# Substitutions in a minibinder against a MerR family regulator

The target was a MerR family transcriptional regulator from Lachnospiraceae.

Target sequence: MDLMKITEVTEKFGISSRTRRYYEQVGLLQCERPSFEKYRFYDSENISRLKQIIVLRKMQIPIKDILRIYESQDMEILVQSFVRRIEEIALSGFGKR

Starting binder sequence: DEISRLFMEGLDQIRDLYLAMVATIEEKGLGDEETAALAKETIRKIYDVQRDYLEAVARLLAQ

The predicted pose of the binder on its target:
């Protein structure tokens, strides 16, 4: 089982501690604290999810849509989240937001 | 499970379609009309991914 300390995560992926904590608060990430450890860690599943979240955020997909996608695992929600974003681009021109 | 795996595959495909669209707009400097046309094409492909997902799920449930 590969565990990574939360302090290593912020440095490696270039996200702020505030951003990381926000992702935890909304339920996108979950850390672990093994019984005899004082430090918190992310497992490989959460690291993989973080990598994907970072990409989705760079695409300007709203966090609330990302959360709904992962929580529901509903293809309709997934499709409509991206369709809505694409329609916004078509109406406003790329990068105008 | 396998349905969750199929869902994540669909997410990856839709993400890649979105990224390809954005890259084309930026690299070629598409105008509004060309951007709208590309957006419609991309949306159509996304609905194709949805259809493929639903068909794959249906095949799994028929087993």
């Amino acid at each position: 089982m590969d565990l990574m300390k939360i302090t290593e995560v912020t440095e490696k992926f270039g996200i702020s501690s505030r951003t990381r904590r926000y992702y935890e608060q909304v339920g996108l990430l979950q850390c672990e604290r093994p019984s005899f450890e004082k430090y918190r860690f992310y497992d490989s599943e959460n690291i993989s999810r973080l990598k994907q979240i970072i990409v989705l955020r760079k695409m300007q997909i709203p966090i609330k849509d990302i959360l709904r996608i992962y929580e529901s695992q509903d293809m309709e929600i997934l499709v409509q989240s991206f369709v809505r974003r694409i329609e916004e681009i078509a109406l406003s021109g790329f990068g105008k937001r | 499970d396998e349905i969750s795996r199929l869902f994540m595959e669909g997410l990856d495909q839709i993400r890649d379609l979105y990224l390809a669209m954005v890259a084309t707009i930026e690299e070629k400097g598409l105008g509004d009309e060309e951007t709208a046309a590309l957006a419609k094409e991309t949306i159509r492909k996304i609905y194709d991914v949805q259809r493929d997902y639903l068909e794959a799920v249906a095949r799994l449930l028929a087993q």

All structures and outcomes below were predicted by computation, with no laboratory measurement.

## Step 1: p.Phe7Ala, p.Glu26Tyr, p.Ala39Glu

In binder helix 1, Phe7 lay against target Ile69, Gln73, Asp74, Met75 and Leu78, while Glu26 had no lasting contact. Ala39, in helix 2, grazed target Ile86 and Ala90.

For this variant, predicted affinity fell far below that of the starting design, which remained the running best. No reliable complex emerged. Removing the well-packed ring was a plausible cause, though inseparable from the other substitutions.

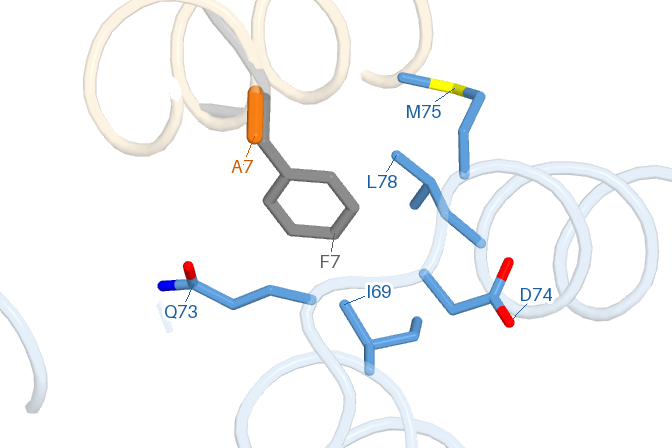
p.Phe7Ala (old side chain gray, new orange) overlaid on the earlier pose, with target Ile69, Gln73, Asp74, Met75 and Leu78 in blue. In every panel, a dashed line is a polar contact in that particular model; the text goes by what most predictions agree on, which may be fewer bonds.

## Step 2: p.Phe7Arg, p.Ala39Tyr, p.Ile46Tyr

Binder Phe7 and Ala39 were replaced again, along with helix 2 residue Ile46, which touched target Val79.

Modelling placed the variant far below the running best, and its binding mode was unresolved. Arginine may have suited the partly nonpolar site poorly, or the tyrosines may have crowded the interface.

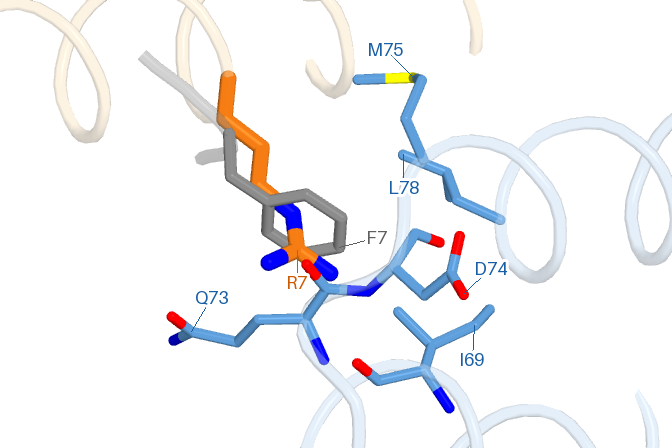
p.Phe7Arg overlaid on the earlier pose, near target Ile69, Met75 and Leu78.

## Step 3: p.Tyr18Asp, p.Leu19Ala, p.Glu26Phe

Tyr18, in binder helix 1, contacted target Met59, Phe82, Arg85, Ile86 and Ile89 and hydrogen-bonded to the Met59 backbone. Binder Leu19 also touched Met59, whereas Glu26 had no partner.

Predicted affinity was compromised, and the variant was dropped. Asp18 formed a salt bridge with target Arg85 but lost both isoleucines and the backbone bond. Ala19 and Phe26 made no lasting contacts. The charge pair apparently could not offset the lost packing.

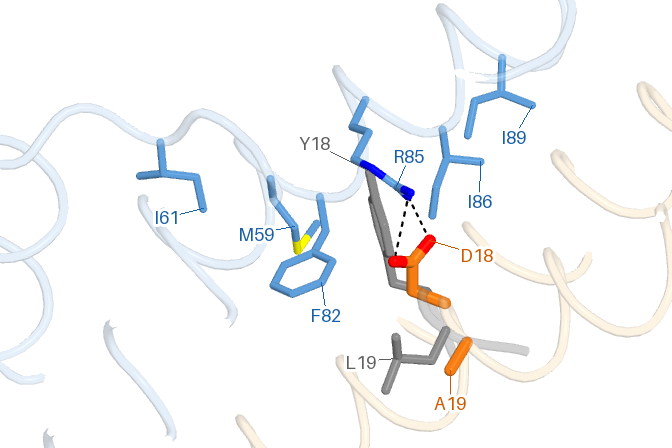
p.Tyr18Asp and p.Leu19Ala with target Met59, Phe82, Arg85, Ile86 and Ile89.

## Step 4: p.Leu19Ile, p.Gln50Met

Binder Leu19 rested on target Met59, and Gln50, in helix 2, on target Met75 and Val79.

Predicted affinity rose, making this variant the running best. Ile19 retained Met59, and Met50 added target Glu76 to its contacts. Binder Tyr18 also reached target Ile61, and binder Val22 reached Met59. Closer packing around either methionine of the target may have helped.

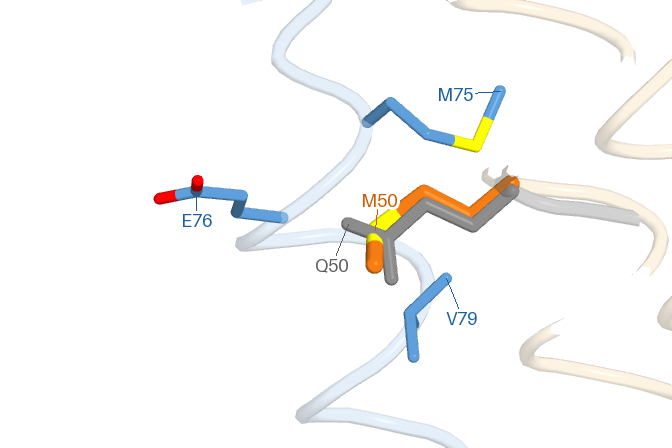
p.Gln50Met with target Met75, Glu76 and Val79.

## Step 5: p.Ser4Thr, p.Met50Glu

Ser4, early in binder helix 1, hydrogen-bonded to Gln73 in a target loop. Binder Met50 contacted target Met75, Glu76 and Val79.

The computed ranking put the variant far below the running best, which was kept. No dependable pose was obtained, so the cause remained open. Threonine adds a branch that helices accommodate less readily, and glutamate brought a like charge toward Glu76.

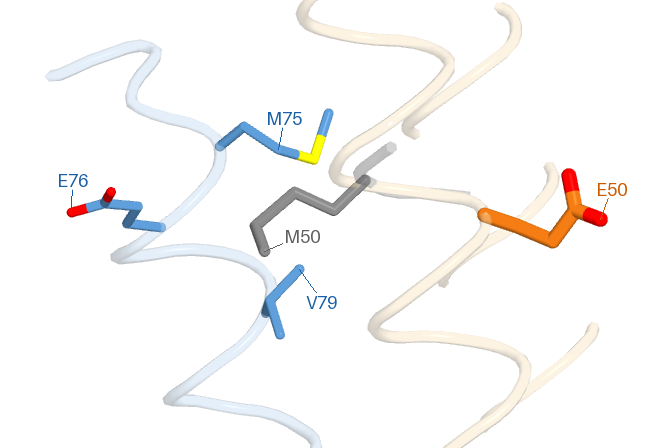
p.Met50Glu overlaid on the earlier pose, with target Met75, Glu76 and Val79.

## Step 6: p.Leu11Phe, p.Thr35Ile

Leu11, in binder helix 1, sat among target Gln52, Tyr70, Leu78 and Phe82. Thr35, in helix 2, brushed target Ile89 and Ala90.

Predicted affinity improved, and both substitutions were carried forward. Phe11 kept the leucine's partners and added target Leu56, while Ile35 remained peripheral. Some contacts shifted, and binder Tyr18 lost its backbone hydrogen bond. The ring probably filled this largely hydrophobic site more completely, although its effect was not isolated.

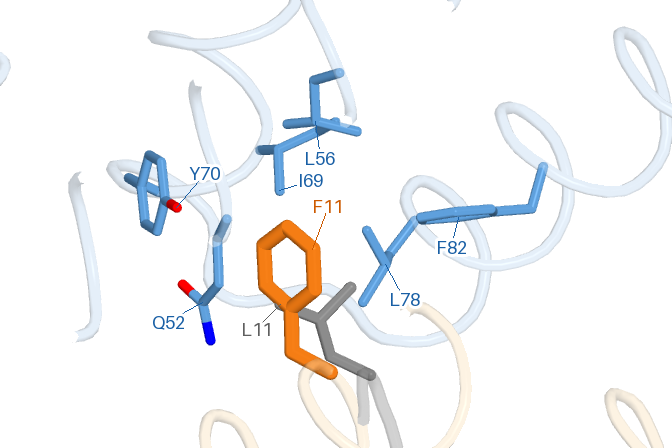
p.Leu11Phe with target Gln52, Leu56, Tyr70, Leu78 and Phe82.

## Step 7: p.Arg15Tyr, p.Tyr53Phe

Binder Arg15 (helix 1) touched target Val55, and binder Tyr53 (helix 2) touched target Met75.

Expected affinity fell relative to the running best, which stood. Tyr15 spread across target Lys51, Gln52 and Val55, and Phe53 retained Met75, but binder Ile19 lost a contact with Val55. These changes did not clearly explain the decline.

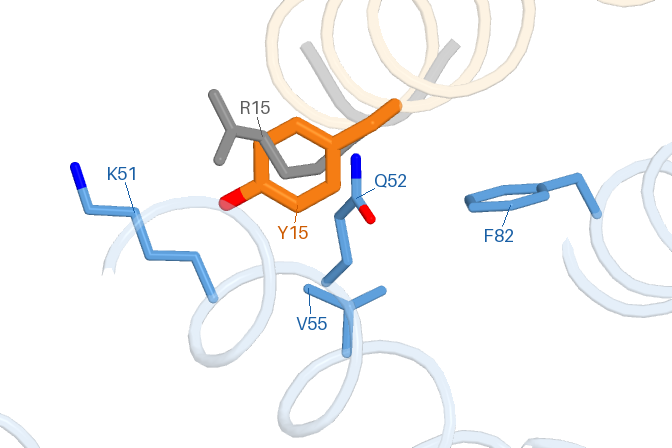
p.Arg15Tyr with target Lys51, Gln52 and Val55.

## Step 8: p.Tyr18Arg, p.Ile35Ser

Binder Tyr18 covered target Val55, Met59, Phe82, Arg85, Ile86 and Ile89. Binder Ile35 grazed target Ile89, Ala90 and Phe94.

The prediction ranked this variant far below the running best and gave no trustworthy pose. Arginine would put a positive charge on a mostly hydrophobic patch beside target Arg85, a likely penalty, though Ser35 may have contributed.

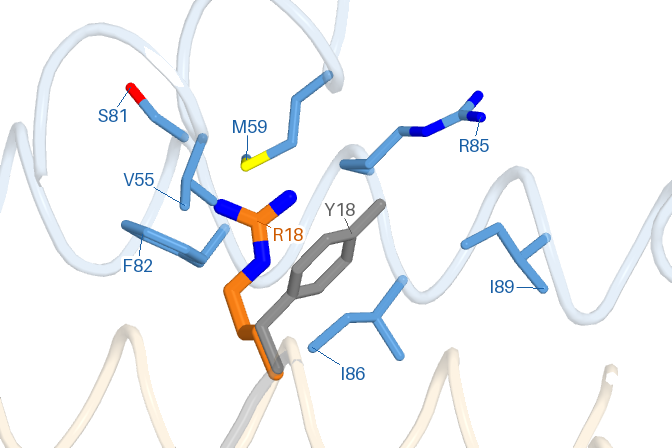
p.Tyr18Arg overlaid on the earlier pose, near target Met59, Phe82, Arg85 and Ile86.

## Step 9: p.Ser4Thr, p.Met8Tyr, p.Phe11His

In binder helix 1, Ser4 hydrogen-bonded to target Gln73, Met8 touched target Gln52, and Phe11 filled the site between Gln52, Leu56, Tyr70, Leu78 and Phe82.

Predicted affinity was severely compromised, and the variant was discarded. Thr4 preserved the hydrogen bond, while Tyr8 contacted target Glu45 and Tyr70 and bonded to Arg49. His11 retained only Gln52 and Leu78, suggesting that a smaller, polar ring served this site poorly.

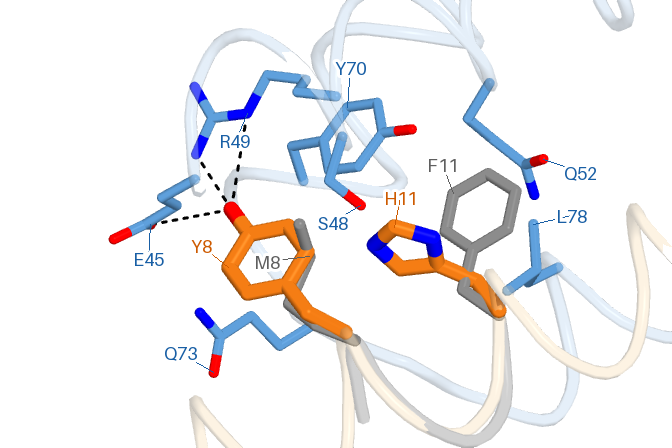
p.Phe11His and p.Met8Tyr with target Glu45, Arg49, Gln52, Tyr70 and Leu78.

## Step 10: p.Phe7Trp, p.Ile25Leu, p.Met50Glu

Binder Phe7 contacted target Gln73, Asp74, Met75 and Leu78. Binder Ile25, late in helix 1, touched target Phe94, and Met50 lay on target Met75, Glu76 and Val79.

Predicted affinity rose, and the variant became the running best. Trp7 gave up Asp74 but reached target Ile69 and Tyr70 and hydrogen-bonded to the Gln73 backbone. Its larger ring, with an NH donor, plausibly drove the gain. Leu25 kept Phe94. Glu50 held Met75 and Val79 despite the nearby charge of Glu76, so this glutamate, also present in step 5, was tolerable here.

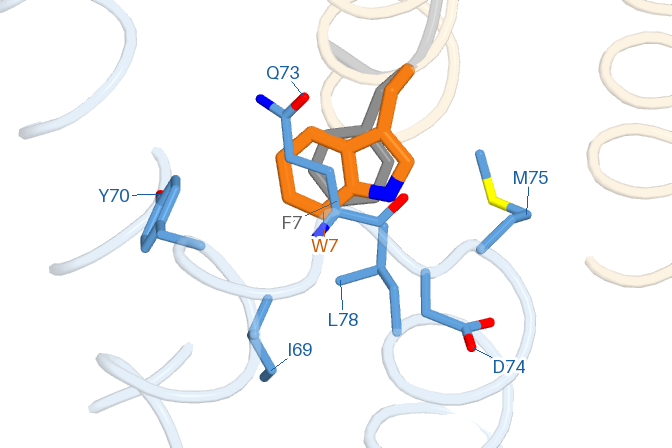
p.Phe7Trp with target Ile69, Tyr70, Gln73, Met75 and Leu78.

## Step 11: p.Ile35Gly, p.Tyr47His, p.Tyr53Arg

In binder helix 2, Ile35 brushed target Ile89 and Ala90, and Tyr53 touched target Met75. Tyr47 lay across target Val79 and Val83 and hydrogen-bonded to Gln80.

Modelling put the variant far below the running best, which was retained. His47 lost the bond and only skimmed the valines, Gly35 grazed target Phe94, and Arg53 kept Met75. Several helix 1 contacts also disappeared. Poorer packing at position 47 and a helix-destabilizing glycine were both plausible causes.

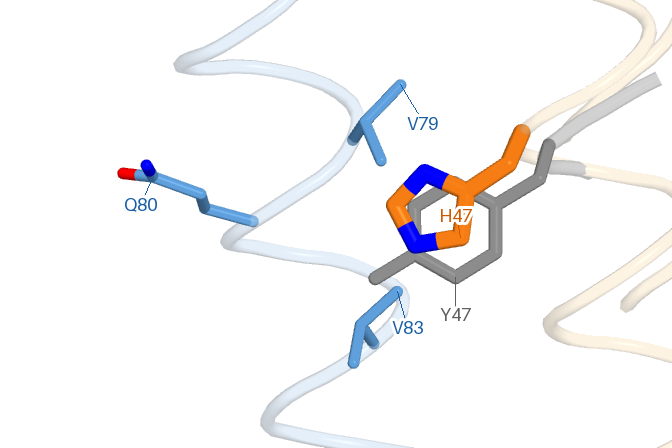
p.Tyr47His with target Val79, Gln80 and Val83.

## Step 12: p.Ile14Leu, p.Tyr18Asn, p.Tyr47Leu

Binder Ile14, in helix 1, touched target Phe82. Binder Tyr18 covered target Val55, Met59, Phe82, Arg85 and Ile86, while Tyr47 engaged Val79, Gln80 and Val83.

Predicted affinity was compromised, leaving the running best unchanged. Leu14 gained target Leu78 and Val79, but Asn18 kept only Met59 and Leu47 scarcely reached Val79. Binder Phe11 also lost target Tyr70 and Phe82. Removing both tyrosine rings probably outweighed the added packing.

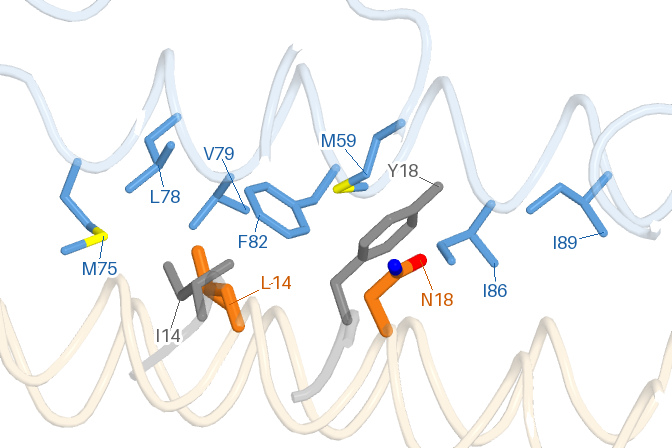
p.Tyr18Asn and p.Ile14Leu with target Met59, Leu78, Val79 and Phe82.

## Step 13: p.Tyr18His, p.Tyr53Arg

Binder Tyr18 occupied the patch around target Met59, Phe82 and Ile86, and binder Tyr53 rested on target Met75.

Computed affinity fell far below that of the running best, and no credible pose was found. Both substitutions put more polar side chains against nonpolar surface, and either could have been responsible.

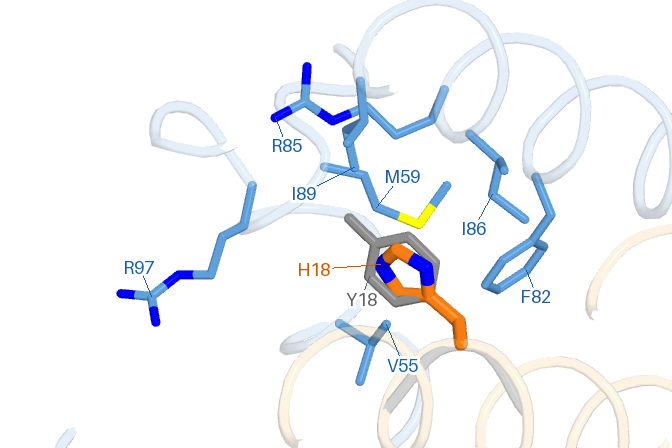
p.Tyr18His overlaid on the earlier pose, near target Met59, Phe82, Arg85 and Ile86.

## Step 14: p.Ile14Thr, p.Ile35Val, p.Ile43Val

Binder Ile14 touched target Phe82, and Ile35 grazed target Ile89 and Ala90. Ile43, in binder helix 2, contacted target Val83 and Ile86.

The prediction placed the variant far below the running best, which stood. All three smaller residues kept their partners, although binder Arg15 lost target Lys51 and binder Ile19 lost Val55. Reduced hydrophobic bulk may have loosened the fit, but the contacts did not explain so large a drop.

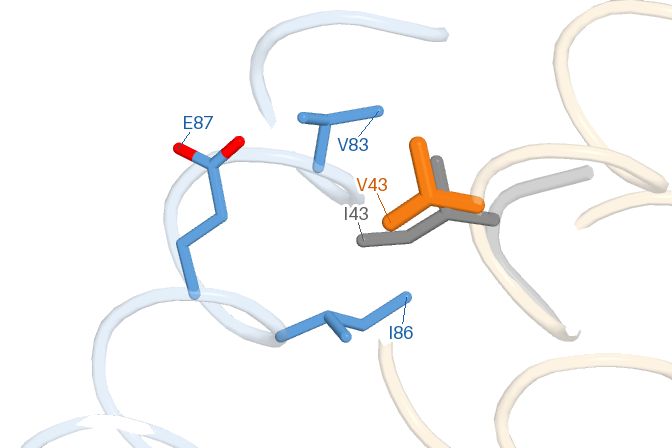
p.Ile43Val with target Val83, Ile86 and Glu87.

## Step 15: p.Asp12Glu, p.Ile14Val, p.Ile43Glu

Asp12, in binder helix 1, hydrogen-bonded to target Gln52. Binder Ile14 contacted target Phe82, and Ile43 contacted target Val83 and Ile86.

Predicted affinity was compromised, and the variant was set aside. Glu12 lost the bond, although binder Arg15 formed one with Gln52, and binder Ser4 lost its bond to target Gln73. Val14 and Glu43 kept their partners, but Glu43 lay near target Glu87, where repulsion may have contributed.

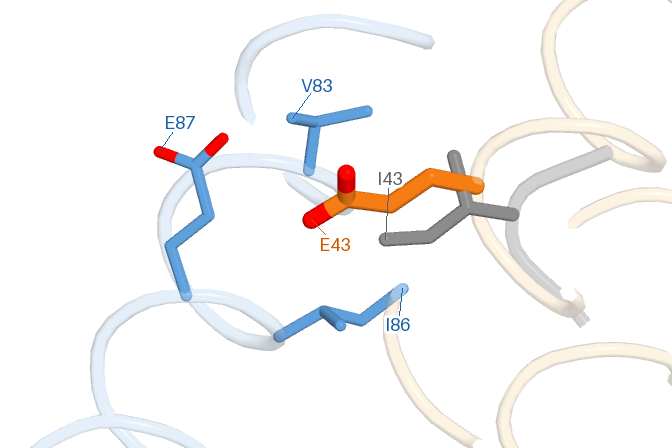
p.Ile43Glu with target Val83, Ile86 and Glu87.

## Step 16: p.Phe11Met, p.Glu26Asp, p.Ala39Tyr

Binder Phe11 contacted target Gln52, Leu56, Tyr70, Leu78 and Phe82. Binder Glu26 now touched target Phe94, and Ala39 brushed target Ile86 and Ala90.

Expected affinity fell steeply relative to the running best, which was kept. Met11 touched only target Ile69 and Leu78, Asp26 lost Phe94, and binder Trp7 lost Tyr70. Tyr39 settled against target Ile86, Ile89 and Ala90, which apparently did not compensate for the disturbed aromatic cluster.

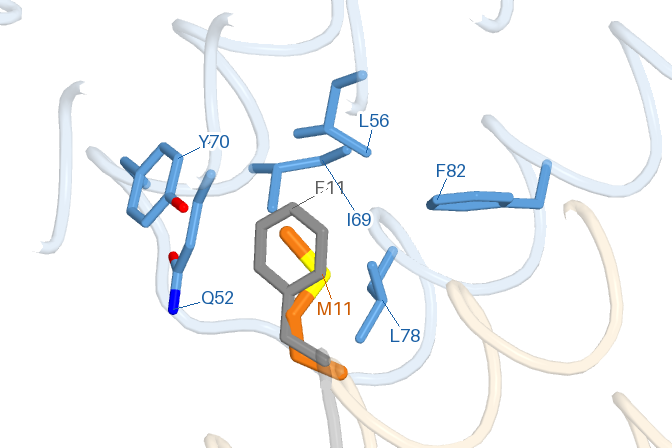
p.Phe11Met with target Leu56, Ile69, Tyr70, Leu78 and Phe82.

## Step 17: p.Phe11Met, p.Val22Leu

Binder Phe11, with the same partners, was replaced alongside helix 1 residue Val22, which touched target Phe94.

Modelling ranked the variant far below the running best. Met11 kept all the ring's partners except Gln52, and Leu22 moved from Phe94 to target Met59. The large decline in both Met11 variants suggested that a flexible chain could not replace the rigid ring, although neither isolated it.

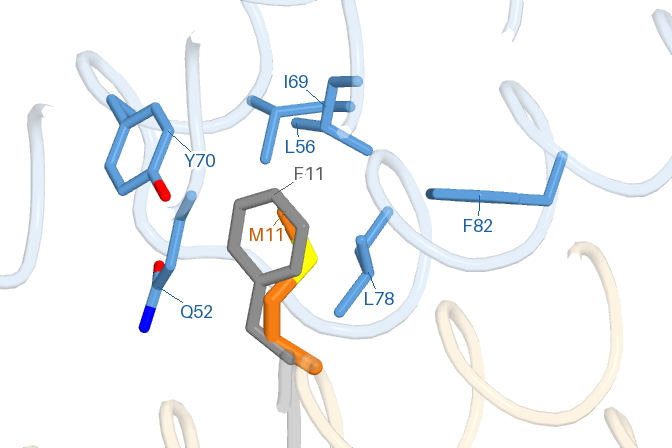
p.Phe11Met with target Gln52, Leu56, Tyr70, Leu78 and Phe82.

## Final design and target preferences

The step 10 design was the best overall, with a confidently modelled interface and predicted affinity far above the start. It carried p.Phe7Trp, p.Leu11Phe, p.Leu19Ile, p.Ile25Leu, p.Thr35Ile and p.Gln50Glu.

Final binder sequence: DEISRLWMEGFDQIRDLYIAMVATLEEKGLGDEEIAALAKETIRKIYDVERDYLEAVARLLAQ

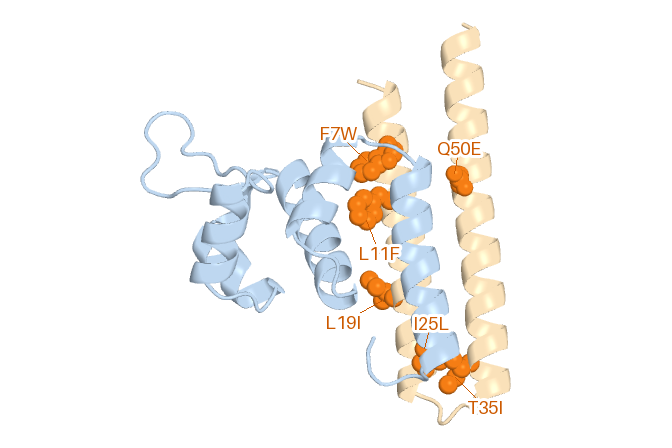
The final complex, with the target pale blue, the binder pale orange and side chains differing from the start as orange spheres.

The predictions favored large aromatic residues along binder helix 1: tryptophan at position 7 against target Ile69, Tyr70, Gln73 and Met75, phenylalanine at 11 among Leu56, Tyr70, Leu78 and Phe82, and tyrosine at 18 over Met59, Phe82 and Ile86. In helix 2, they favored Tyr47 across target Val79 and Val83, bonded to Gln80. Binder Ile14 and Ile43 supplied supporting hydrophobic packing, while Ser4 and Asp12 hydrogen-bonded to target Gln73 and Gln52. Binder position 50 accepted glutamine, methionine or, in one setting, glutamate.

Because substitutions were always combined, individual contributions remained inferences. The predictions nonetheless consistently disfavored variants that replaced the aromatic residues at 7, 11, 18 or 47 with smaller, more flexible or charged side chains, or that shortened Ile14 and Ile43, even when new polar contacts formed.